Scientist: The target is a DUF1876 domain-containing protein, and the binder is a nanobody, numbered sequentially rather than by an antibody scheme.

Target: MSHTVEWKARLHIFEDDEGTTKAHLVLDTGTTALTGHGAAHCHPADANVPEIGDELAAGRAMNDLARKLLQAAERDIEGTGAPRPGTHQAAGWLL

Starting design: QVQLVESGGGLVQPGRSLRLSCAASGYNIRNKAMAWYRQAPGKQRELVASIVNDDDIFYADSVKGRFTISRDNGKNTVYLQMNSLKPEDTAVYYCNVWVRDYWGQGTQVTVSS

How does it sit?

Colleague: It has no reliable placement on the target. All structures and outcomes here come from computed predictions, not measurements. Each trial modifies the reference, meaning the best design so far.

Scientist: What do K32R in CDR1 and V99P in CDR3 do?

Colleague: Neither original residue has contacts we can trust. The pair is predicted to strengthen binding and becomes the reference. Arg32 forms a salt bridge with target Asp28 and a hydrogen bond to the target's Gly30 backbone, while Pro99 rests against target Lys8 and Asp28. Arginine may link strand and loop while proline stiffens CDR3, but their contributions cannot be separated.

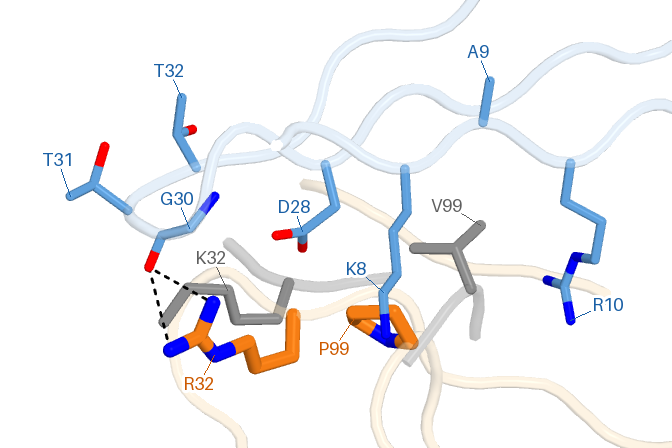
V99P and K32R near target Lys8, Asp28 and Gly30, with old side chains gray, new ones orange and target residues blue. These views use one predicted model apiece and draw its polar contacts as dashes; the description keeps to bonds found in a majority of the models.

Scientist: What about V52L with F58E, in CDR2?

Colleague: Val52 lies against target Ala33 and Thr35, and Phe58 against target Phe14 and His24. The variant scores below the reference and cannot be placed reliably. Glutamate may suit that aromatic patch poorly, or leucine may crowd its neighbours.

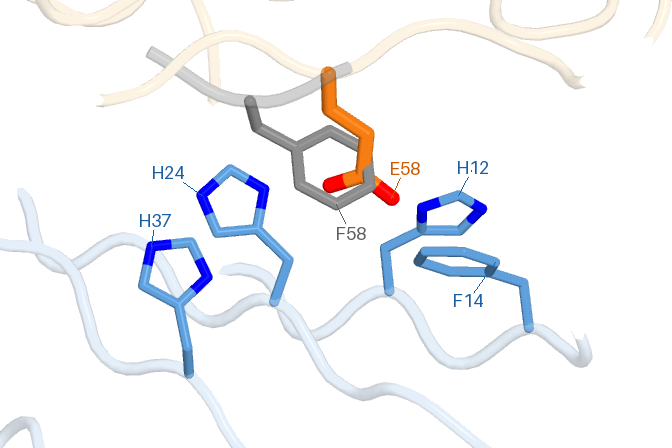
F58E beside target Phe14 and His24.

Scientist: And N31L, R32N, N53K and F58W together?

Colleague: Asn31 grazes target residues 31 to 33, and Asn53 has no lasting partner. Arg32 holds target Asp28 and Gly30, and Phe58 covers the aromatic patch. These substitutions are predicted to weaken binding. The placement becomes uncertain, possibly because Asn32 cannot make the salt bridge.

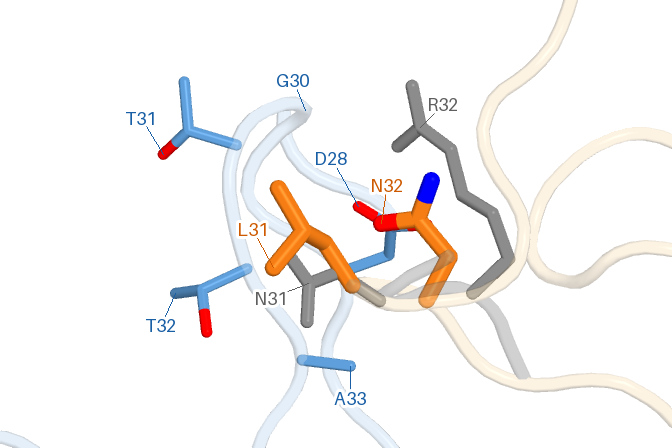
R32N and N31L near target Asp28, Gly30 and Thr32.

Scientist: How do R32Y, N53I, D56S and F58L fare?

Colleague: Besides the Arg32 and Phe58 contacts, this involves Asp56, which hydrogen-bonds to target Thr35. The design scores far below the reference, with no dependable pose. Losing arginine is again a plausible cause, though the other substitutions may contribute.

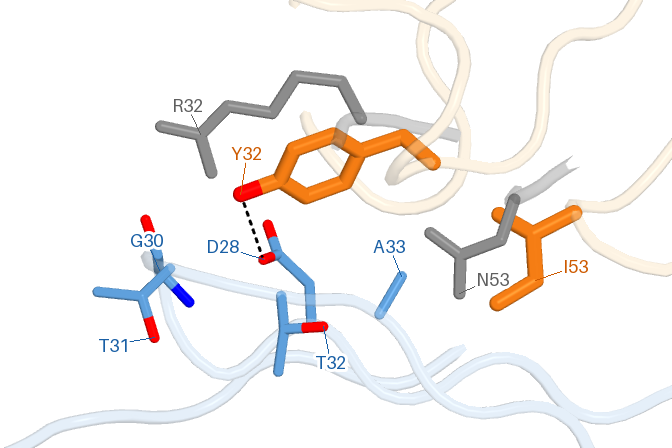
R32Y and N53I with target Asp28, Gly30 and Ala33.

Scientist: What does N53S do alone?

Colleague: Asn53, in CDR2, makes no consistent target contact. Predicted binding is essentially unchanged, so the reference stays. Serine finds no partner either, which probably explains the indifference.

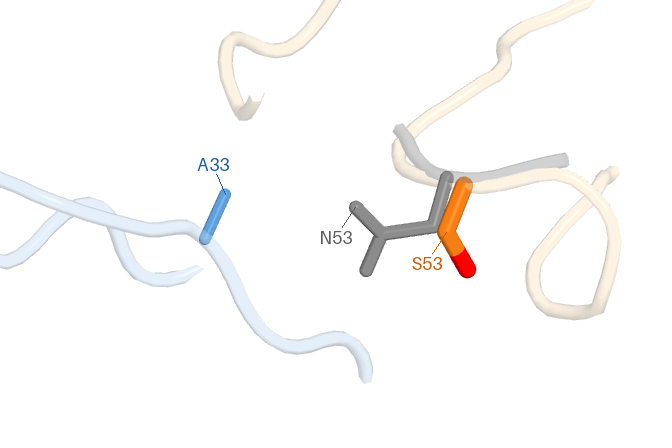
N53S near target Ala33.

Scientist: What happens with W98E in CDR3?

Colleague: Trp98 spreads across target Lys8, Ala9, Arg10, Val26 and Asp28. Replacing it is predicted to boost binding greatly, and the substitution is kept. Glu98 still touches target Arg10 and Val26, but adds a salt bridge to that arginine and a hydrogen bond to target His12. Binder Tyr37, Phe58 and Pro99 also gain packing against target His12, His37 and Ala9, respectively. Complementary charge seems to suit these strands better than aromatic bulk.

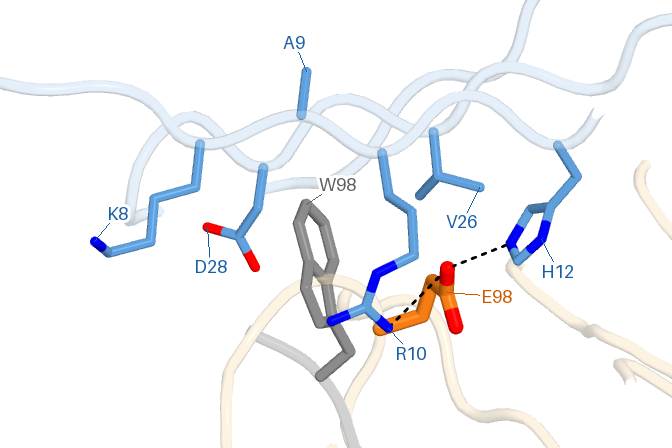
W98E among target Arg10, His12 and Val26.

Scientist: And S50T, D54V, D56S and R100L?

Colleague: In CDR2, Ser50 brushes target His24, Asp54 has no stable contact, and Asp56 bonds to target Thr35. In CDR3, Arg100 forms a salt bridge with target Asp28. The combination scores above the reference and replaces it. Thr50 hydrogen-bonds to target His24, Ser56 keeps the Thr35 bond, and Val54 remains unengaged. Leu100 leans on target Lys8 and Asp28. Target Arg10 gains a salt bridge with binder Asp101, while losing hydrogen bonds to binder Tyr37 and Asn96 and packing with Glu98. The gains presumably outweigh the losses, but no single substitution can take credit.

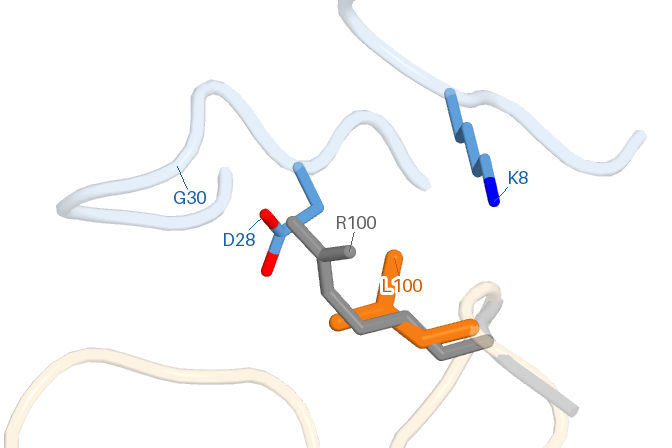
R100L beside target Lys8 and Asp28.

Scientist: What about R32T with N96L?

Colleague: Arg32 pairs with target Asp28 and lies along the target loop from Gly30 to Thr32, while Asn96 in CDR3 just reaches target Arg10. The pair is predicted to diminish binding sharply. Thr32 only skims target Ala33, and Leu96 stays marginal. Binder Asn31 and Thr50 lose their hydrogen bonds to target Thr32 and His24, suggesting that arginine steadies the wider interface.

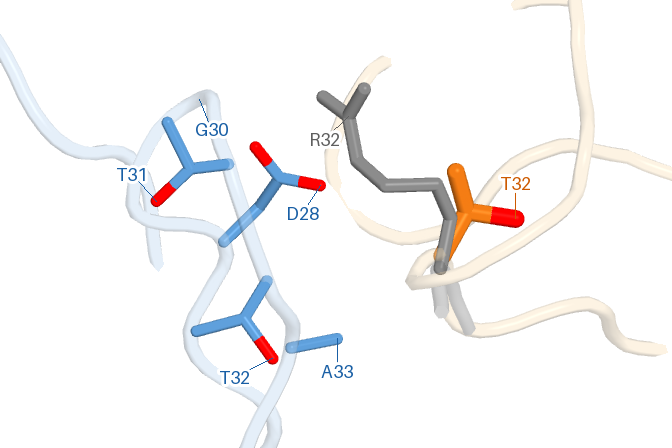
R32T near target Asp28, Gly30 and Ala33.

Scientist: And R32L by itself?

Colleague: It replaces the same arginine at the target loop, and scores far below the reference. Leucine hardly reaches target Asp28 and Ala33, and hydrogen bonds from binder Asn31, Thr50 and Ser56 disappear. This isolates position 32, where a hydrophobic side chain apparently cannot replace arginine's charge, reach and hydrogen bonding.

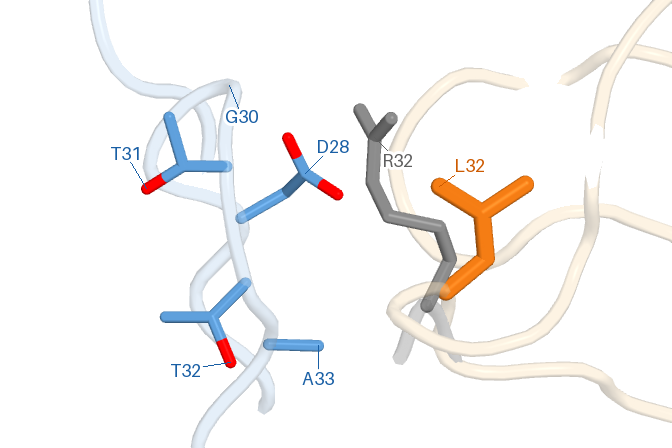
R32L with target Asp28, Gly30 and Ala33.

Scientist: How does E98D with P99Y compare?

Colleague: Glu98 engages target Arg10, His12 and Val26, and Pro99 nestles against target residues 8 to 10 and Asp28. This trial is predicted to weaken binding severely. No trustworthy pose emerges, but the shorter acid might lack reach, and tyrosine might disturb CDR3's shape.

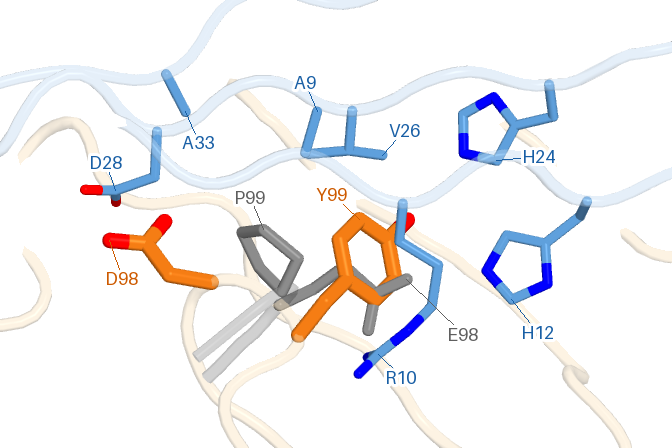
P99Y and E98D, laid onto the earlier design's pose, near target Arg10, His12 and Asp28.

Scientist: What of Y27D, N31G, R32E and T50A?

Colleague: Tyr27 grazes target Asp28, the partner of Arg32. Asn31 bonds through its backbone to target Thr32 and Ala33, and Thr50 bonds to target His24. The variant scores far below the reference and has no clear placement. New acids near target Asp28 may be repelled, and Ala50 lacks a hydroxyl for hydrogen bonding.

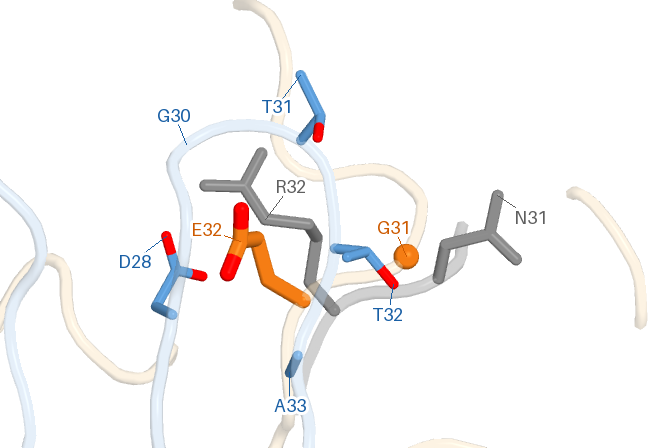
R32E and N31G, laid onto the earlier design's pose, near target Asp28, Thr32 and Ala33.

Scientist: Suppose the substitutions are S56E, N96F, P99T and D101P?

Colleague: Ser56 bonds to target Thr35, and Pro99 sits on the strands. Asn96 brushes target Arg10, which pairs with Asp101. Together they are predicted to diminish binding greatly. Yet Glu56 gains a salt bridge to target Lys68, Phe96 meets target Arg10, and Thr99 hydrogen-bonds to target Asp28. Losing the Asp101 bridge or relocating proline within CDR3 may cost more than those contacts return.

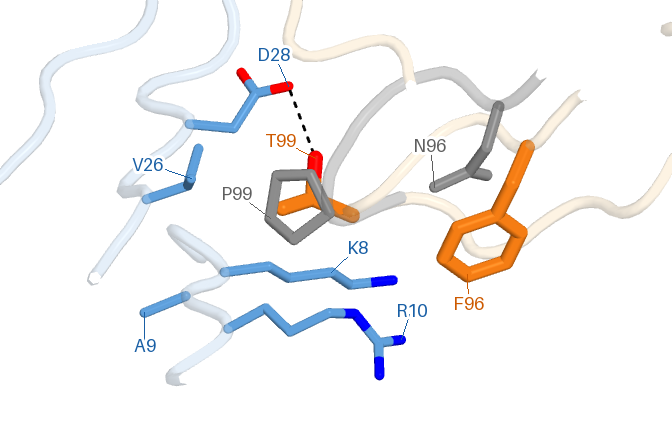
P99T and N96F near target Lys8, Arg10 and Asp28.

Scientist: What do N31S and F58L do?

Colleague: Asn31 holds target Thr32 and Ala33, and Phe58 covers target Phe14 and His24. The pair scores below the reference. Both replacements keep those contacts, but binder Thr50 loses its bond to target His24, and binder Asp61 its salt bridge to target Lys22. Perhaps leucine seats this side less well than a flat ring.

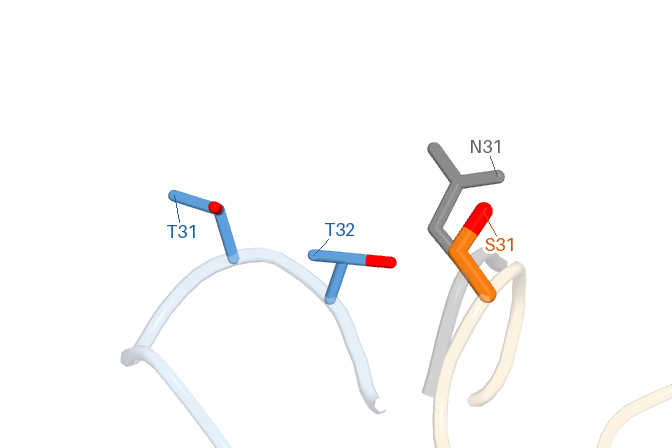
N31S beside target Thr31 and Thr32.

Scientist: And V52A with E98D?

Colleague: Val52 rests on target Ala33, while Glu98 links target Arg10 and His12. These substitutions are predicted to weaken binding by a wide margin. Asp98 keeps the salt bridge but misses the histidine, and Ala52 merely brushes target Thr35. Either side chain may now be too short.

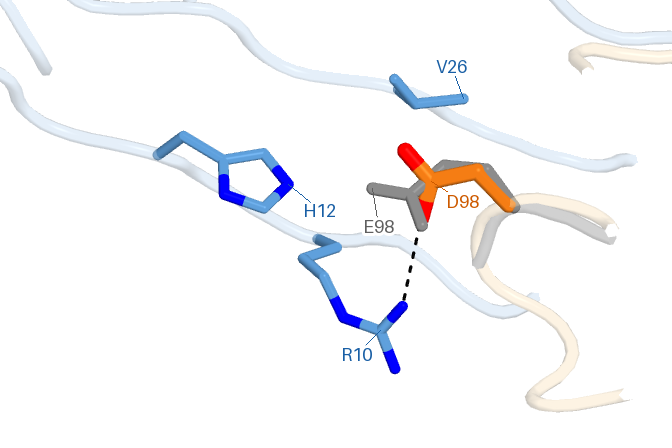
E98D among target Arg10, His12 and Val26.

Scientist: How does F58S fare alone?

Colleague: Phe58 lies against target Phe14 and His24. Serine there is predicted to diminish binding. It makes only glancing contact with target His24 and His37, so lost aromatic packing is the likely cause.

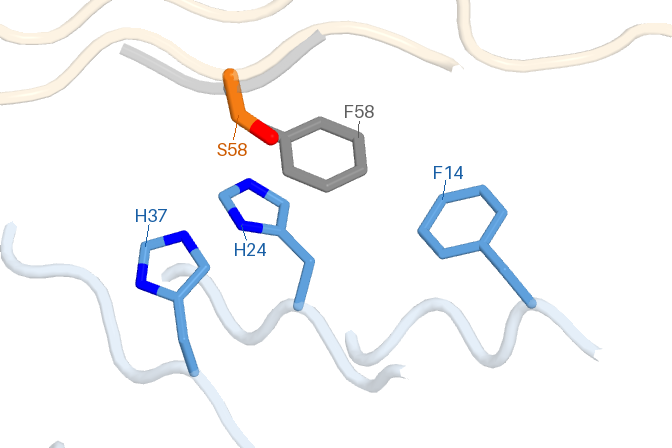
F58S near target Phe14, His24 and His37.

Scientist: What about N31L alone?

Colleague: Asn31 touches target Thr32 and bonds to it and target Ala33. Leucine scores about level with the reference and is not adopted. Both hydrogen bonds survive, probably because they use the binder's backbone.

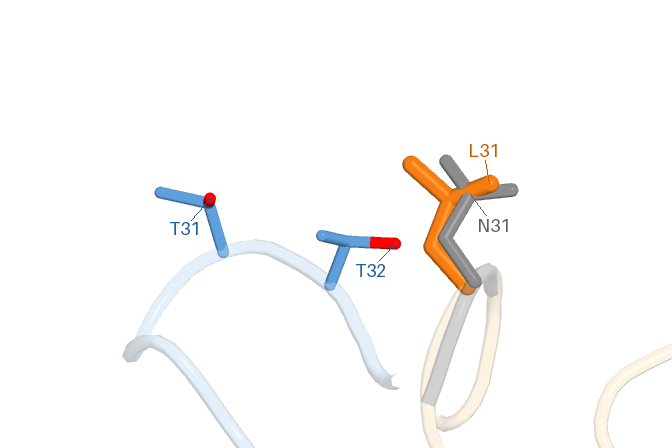
N31L beside target Thr31 and Thr32.

Scientist: Which design is best overall?

Colleague: The one carrying K32R, S50T, D54V, D56S, W98E, V99P and R100L. It scores far above the start, with a confidently predicted interface.

Final design: QVQLVESGGGLVQPGRSLRLSCAASGYNIRNRAMAWYRQAPGKQRELVATIVNVDSIFYADSVKGRFTISRDNGKNTVYLQMNSLKPEDTAVYYCNVEPLDYWGQGTQVTVSS

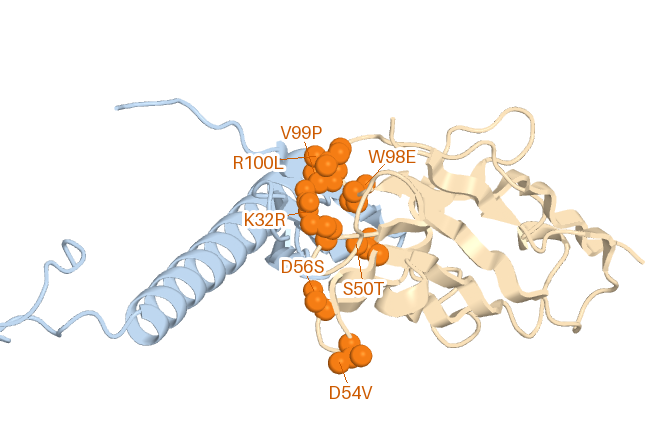
The whole final complex, with the target pale blue, the binder pale orange and side chains that differ from the start as orange spheres.

Scientist: What does this target want from a binder?

Colleague: The predictions favor matched charges across its strands: binder Arg32 for target Asp28 and the adjoining loop, and binder Glu98 for target Arg10 and His12. They also favor phenylalanine at binder position 58, against target Phe14 and His24. Binder Thr50, Val52, Ser56, Pro99, Leu100 and Asp101 add hydrogen bonds, packing and a salt bridge, though none is tested alone. Binder positions 31 and 53 tolerate the single substitutions tried. The predictions argue against replacing Arg32 or shrinking Phe58 and, less directly, against shortening Glu98 or replacing Pro99.